# A nanobody against an ArnR1-like winged helix-turn-helix domain

The target is an ArnR1-like winged helix-turn-helix domain-containing protein from the TACK group: MSVLMDAHLRILRRLERAGPEGVVASELIPDRVAREFVLKYLASKGLIVRRRKFRGERVFITTKGLVLLRDYGDGVT

The starting nanobody, numbered sequentially along its chain: QVQLQESGGGLVQAGGSLRLSCAASGSTSGINNMGWYRQAPGKEREQVAGILNVGSTWYADSVKGRFTISRDNDTVYLQMNSLKPEDTAVYYCAASTRDYSAPEEEYDYWGQGTQVTVSS

All structures and outcomes here come from computation, not from experiment.

## CDR3 and the target's strands

Q: Does the nanobody mutation Tyr100Ala help or hurt?

A: It is predicted to hurt, so the starting design remains the parent, our best design so far. In CDR3, Tyr100 rests against the target's Val49, Phe60 and Thr62 and hydrogen-bonds to its Arg51. Alanine has neither ring nor hydroxyl, which probably explains why the variant cannot be placed reliably on the target.

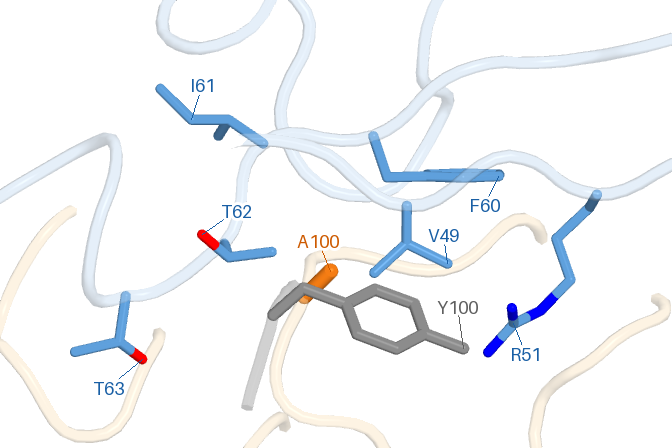
Tyr100Ala, with the old side chain gray, the new one orange and target residues, including Val49, Arg51 and Phe60, blue. Here and below, any dashes link polar atoms that lie close in one sampled model; the text follows the consensus of the predictions, so the two can differ.

Q: What's the binding verdict on Ser56Asp together with Tyr100Gly?

A: Unfavorable: weaker predicted binding, with no dependable model of the complex. Ser56, in CDR2, only grazes the target's Leu66, and aspartate brings a charge toward that nonpolar side chain. Glycine removes the tyrosine side chain altogether. The previous step makes that loss a likely cause, but the pair cannot be separated.

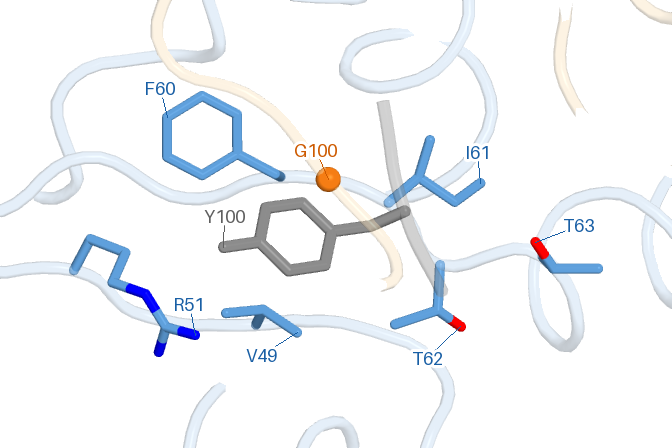
Tyr100Gly, laid onto the parent's pose, near the target's Val49, Arg51 and Phe60.

## CDR2 and the target's loop and helix

Q: Would the variant with Trp58Leu and Glu105Leu be preferred over the parent?

A: No, the parent is expected to bind better, and the variant's placement is uncertain. Trp58, in CDR2, covers the target's Gly19, Pro20 and Leu66 and hydrogen-bonds to its Glu16 backbone. Glu105, in CDR3, forms a salt bridge with the target's Lys53. Leucine can supply neither polar interaction, so either mutation could be responsible.

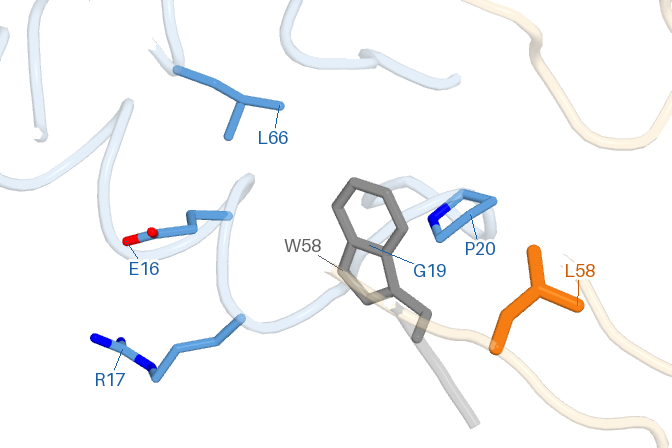
Trp58Leu beside the target's Glu16, Gly19, Pro20 and Leu66.

Q: At a best estimate, does Trp58Asn strengthen, weaken or preserve binding?

A: It weakens binding, by this prediction, and no convincing complex emerges. This time position 58 changes alone. Asparagine can donate a hydrogen bond, but it is short and polar. Together with the leucine variant, this suggests that the target's Gly19 and Pro20 suit a broad ring.

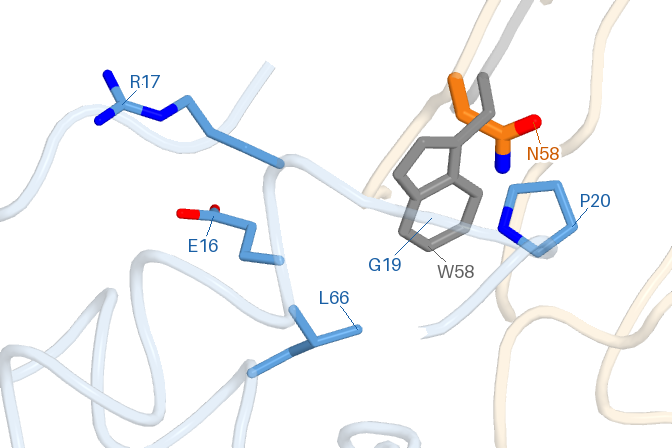
Trp58Asn beside the target's Glu16, Gly19, Pro20 and Leu66.

Q: What happens to binding when the nanobody carries Val54Asn and Ala102Met?

A: Predicted binding deteriorates, and the fit becomes uncertain. Val54, in CDR2, lies against Thr63 and Val67 on a target helix, while its backbone hydrogen-bonds to the target's Arg70. Ala102, in CDR3, just brushes the target's Pro20. A polar amide may suit the helix poorly, or methionine may be too bulky.

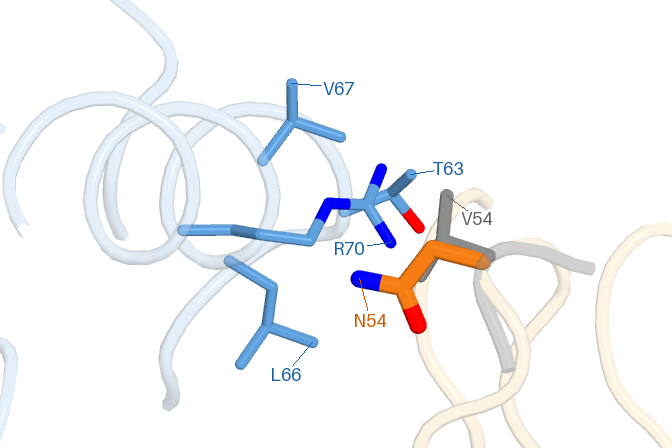
Val54Asn, laid onto the parent's pose, near the target's Thr63, Leu66, Val67 and Arg70.

## Around the target's Thr63 and Phe60

Q: Do Ser56Asp and Asp99Val together help or hurt?

A: They hurt in the prediction, leaving no trustworthy pose. Asp99, in CDR3, uses its backbone to hydrogen-bond with the target's Thr63. Valine keeps those backbone atoms, but its branching might alter the loop's shape. Aspartate again replaces the serine near the target's Leu66, so neither mutation can be singled out.

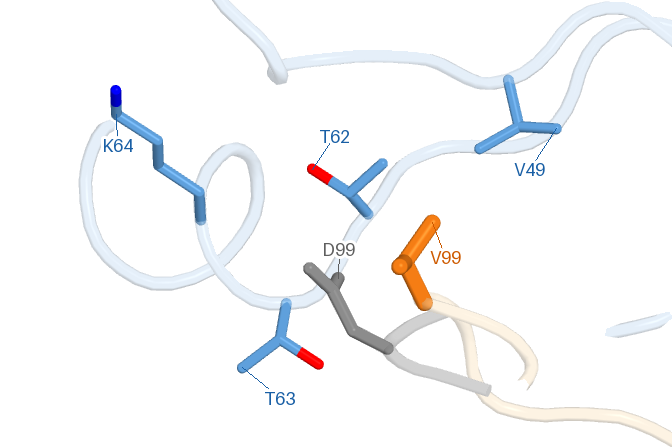
Asp99Val near the target's Thr62, Thr63 and Lys64.

Q: What's the verdict on Pro103Ile?

A: Unfavorable: binding is computed to weaken, and the variant finds no reliable position. Pro103, in CDR3, sits against the target's Phe60. Isoleucine is also nonpolar, so that property alone seems insufficient. Proline's compact ring and constrained backbone may be what hold the loop in shape.

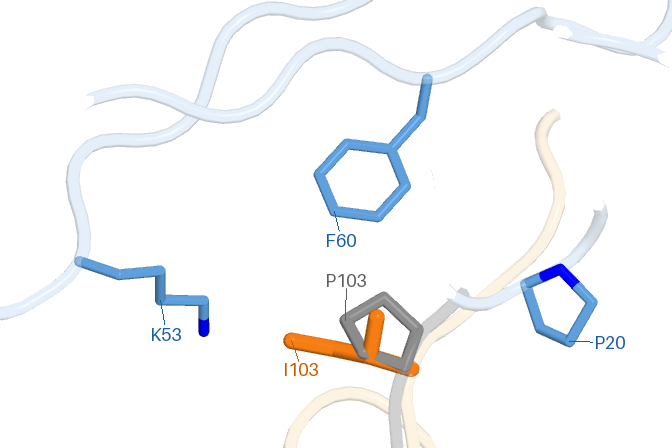
Pro103Ile near the target's Pro20, Lys53 and Phe60.

Q: Would Leu52Ile be preferred over the parent for engaging the target?

A: No, the prediction favors the parent and gives the variant no clear binding mode. Leu52, in CDR2, makes only glancing contact with the target's Thr63 and Leu66, which does little to explain the result. Isoleucine is the same size but branches nearer the backbone, so local shape may matter.

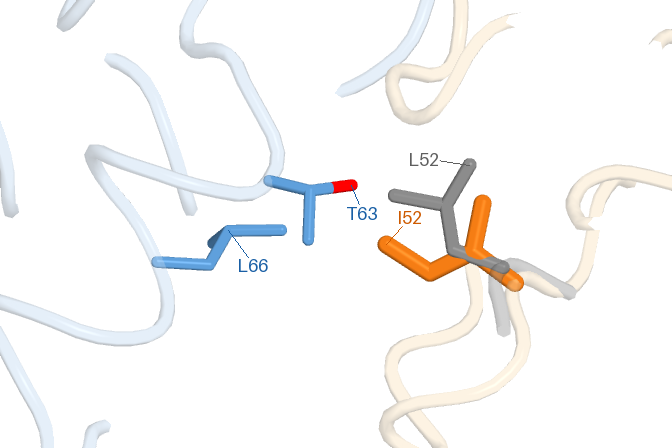
Leu52Ile near the target's Thr63 and Leu66.

## The middle of CDR3 and its neighbours

Q: Would you expect Ser101Leu to strengthen, weaken or preserve binding?

A: It strengthens predicted binding greatly, and this variant becomes the parent. Ser101 touches the target's Gly19 and Pro20, whereas leucine packs against Pro20 alone. Elsewhere, the binder's Trp58 loses its hydrogen bond to the target's Glu16, and Tyr100 loses contact with the target's Thr62. Those losses cannot explain a gain. Plausibly, leucine covers the nonpolar proline ring better than a small, polar serine does.

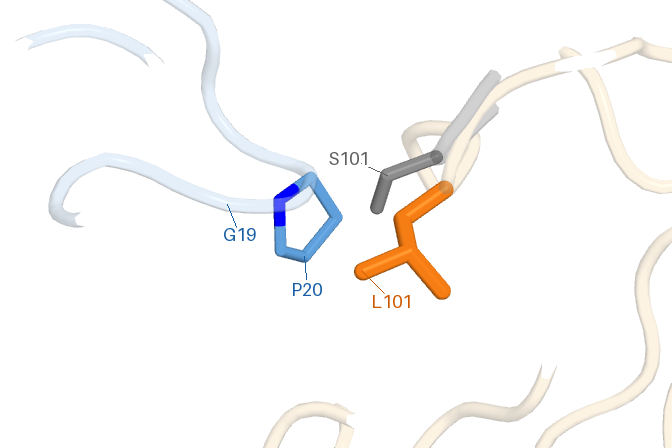
Ser101Leu beside the target's Gly19 and Pro20.

Q: What happens to binding with Leu52Phe and Leu101Met?

A: It deteriorates in the model, so the parent stays. Phe52 presses against the target's Leu66, which leucine only skims. Met101 leaves Pro20 for the target's Gly19, Ile61 and Leu66, adding a backbone hydrogen bond with Ile61. The binder's Ser56, Trp58 and Tyr100 also gain contacts, with the target's Leu66, Arg17 backbone and Thr62 respectively. A richer set of contacts is thus no guarantee. Leaving Pro20 may be the cost, though Phe52 could also contribute.

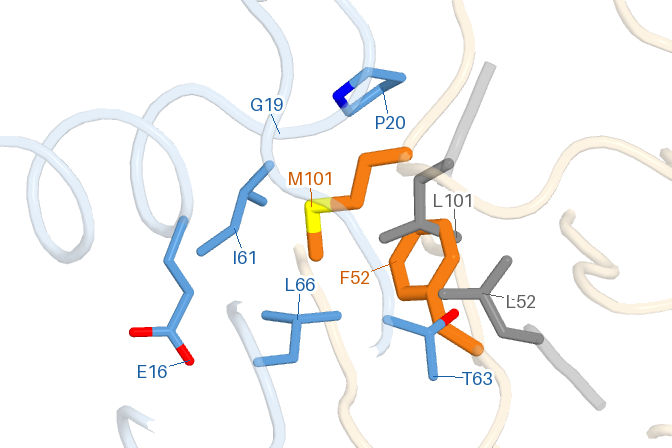
Leu101Met and Leu52Phe near the target's Gly19, Pro20, Ile61 and Leu66.

Q: Does Tyr100Trp help or hurt?

A: It hurts predicted binding badly. Tryptophan still lies on the target's Val49 and Phe60 and also reaches its Thr62, but merely packs against Arg51, where tyrosine makes a hydrogen bond. The binder's Glu106 also loses its salt bridge with the target's Lys53. The larger ring apparently cannot make up for these polar interactions.

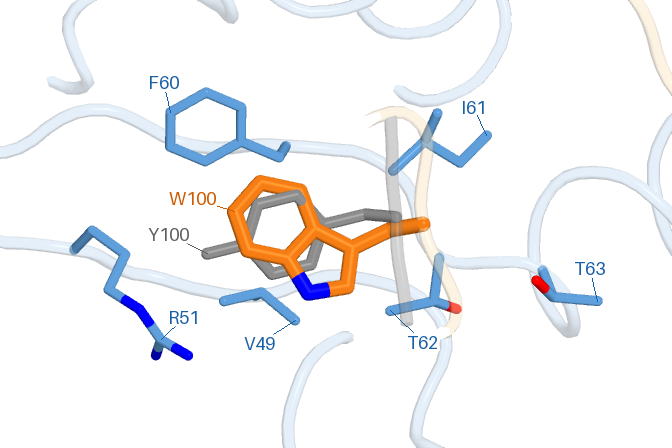
Tyr100Trp among the target's Val49, Arg51, Phe60 and Thr62.

Q: What's the binding verdict on Ala102Leu?

A: Strongly unfavorable: much weaker predicted binding, with no credible pose. Alanine's faint contact with the target's Pro20 offers little explanation. Methionine here was also part of a weaker variant, so this position may lack room for a large side chain, even though its neighbour at 101 benefits from leucine.

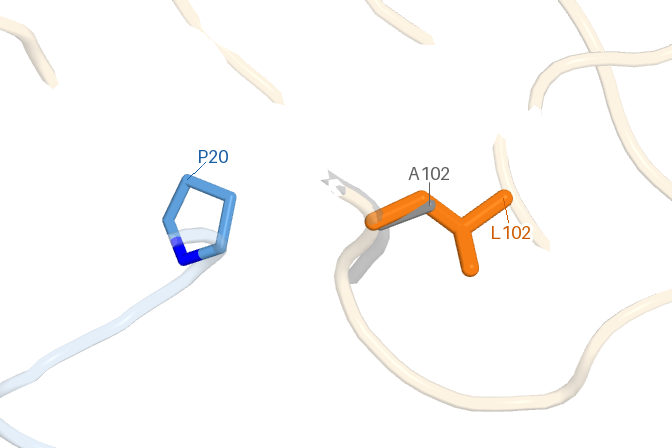
Ala102Leu beside the target's Pro20.

Q: Would Tyr100Val be preferred over the parent?

A: No, the parent is predicted to bind far better, and the variant cannot be positioned with confidence. Valine is nonpolar, but it is probably too short to span the target's Val49 and Phe60, and its side chain cannot hydrogen-bond to Arg51. All the replacements tried here suggest that this site wants both tyrosine's ring and its hydroxyl.

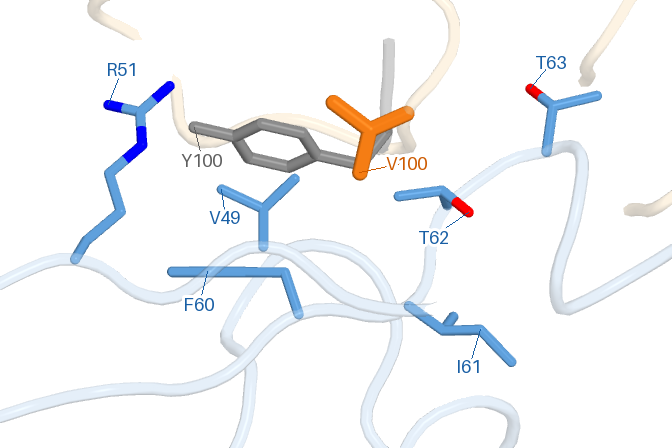
Tyr100Val among the target's Val49, Arg51 and Phe60.

## CDR2 on the target's helix

Q: What is your best estimate for Val54Ile: stronger, weaker or unchanged binding?

A: Stronger, by the computed estimate, and the mutation is carried into the new parent. By this step, Val54 packs only against the target's Thr63. Isoleucine keeps that contact and also reaches the target's Leu66. One extra carbon probably extends the nonpolar fit along the helix while preserving valine's branched shape.

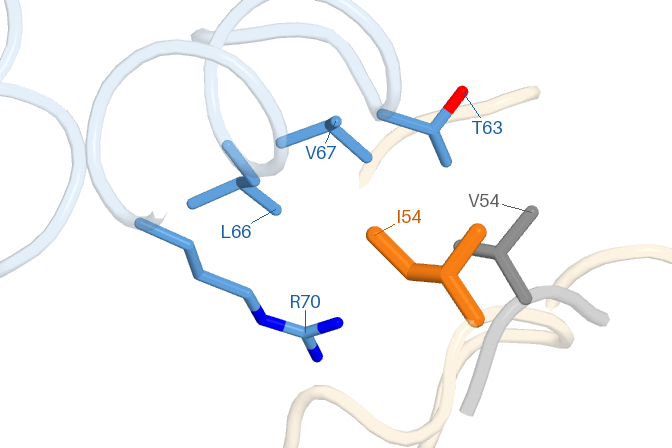
Val54Ile near the target's Thr63, Leu66, Val67 and Arg70.

## CDR3 and the target's basic residues

Q: What happens to binding when the nanobody carries Arg98Asn and Glu105Asp?

A: Predicted binding improves, and both mutations join the parent. Arg98, in CDR3, holds a positive charge near the target's Arg51, whereas neutral asparagine makes no lasting target contact. Asp105 keeps the salt bridge to the target's Lys53 with a shorter side chain. Relief of repulsion is a reasonable explanation, but neither mutation is tested alone.

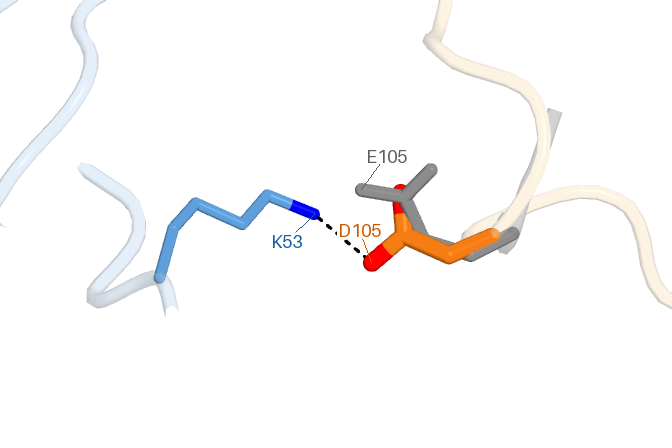
Glu105Asp beside the target's Lys53.

Q: Does Pro103Arg help or hurt?

A: It hurts severely in the prediction and is not kept. Arginine still contacts the target's Phe60, but brings its positive charge close to the target's Arg58. Repulsion probably adds to the cost of losing proline's shape, a loss that the uncharged isoleucine variant shares.

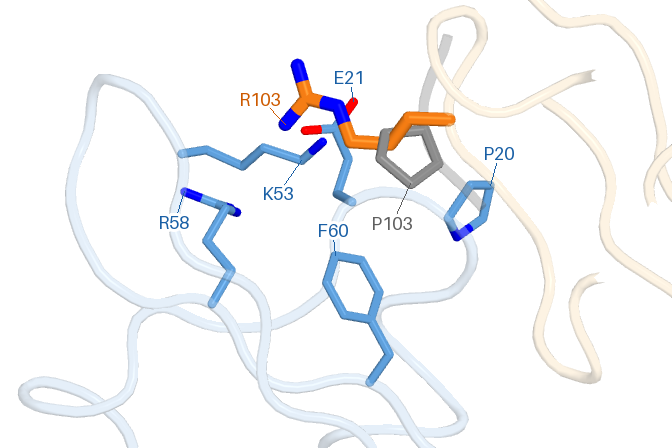
Pro103Arg near the target's Lys53, Arg58 and Phe60.

## The whole interface

The best design carries Val54Ile, Arg98Asn, Ser101Leu and Glu105Asp. It is predicted to bind far better than the starting nanobody, with a confidently modelled interface.

Its sequence is: QVQLQESGGGLVQAGGSLRLSCAASGSTSGINNMGWYRQAPGKEREQVAGILNIGSTWYADSVKGRFTISRDNDTVYLQMNSLKPEDTAVYYCAASTNDYLAPEDEYDYWGQGTQVTVSS

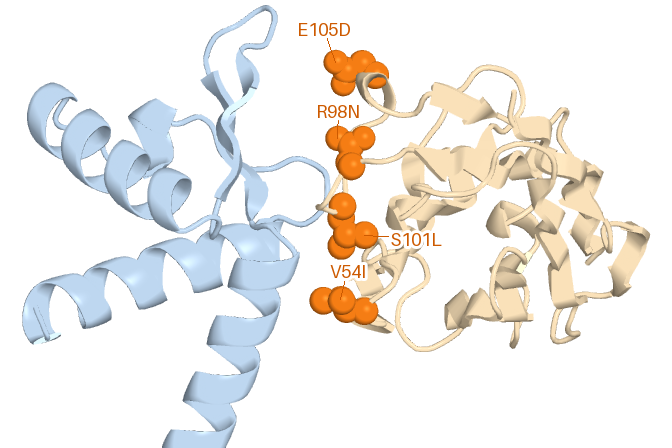
The final complex, with the target pale blue, the binder pale orange and the side chains that differ from the start as orange spheres.

On the target's strands, the predictions favor tyrosine at binder position 100, covering Val49 and Phe60 and hydrogen-bonding to Arg51, with proline at 103 against Phe60. Around the target's Pro20, they favor leucine at 101 and tryptophan at 58. The framework's Gln47 also touches this proline, though it is never varied.

On the target's helix, they favor isoleucine at binder position 54, against Thr63 and Leu66, while the binder's Asp99 keeps its hydrogen bonds to Thr63. The target's Lys53 pairs with acidic side chains at binder positions 105 and 106.

The predictions argue against replacing the binder's Tyr100, Pro103 or Leu52, shrinking its Trp58 or enlarging its Ala102. They also suggest keeping positive charge away from the target's Arg51 and Arg58. Overall, they favor closely fitted nonpolar side chains, with tyrosine's hydroxyl and acidic partners facing the target's basic residues.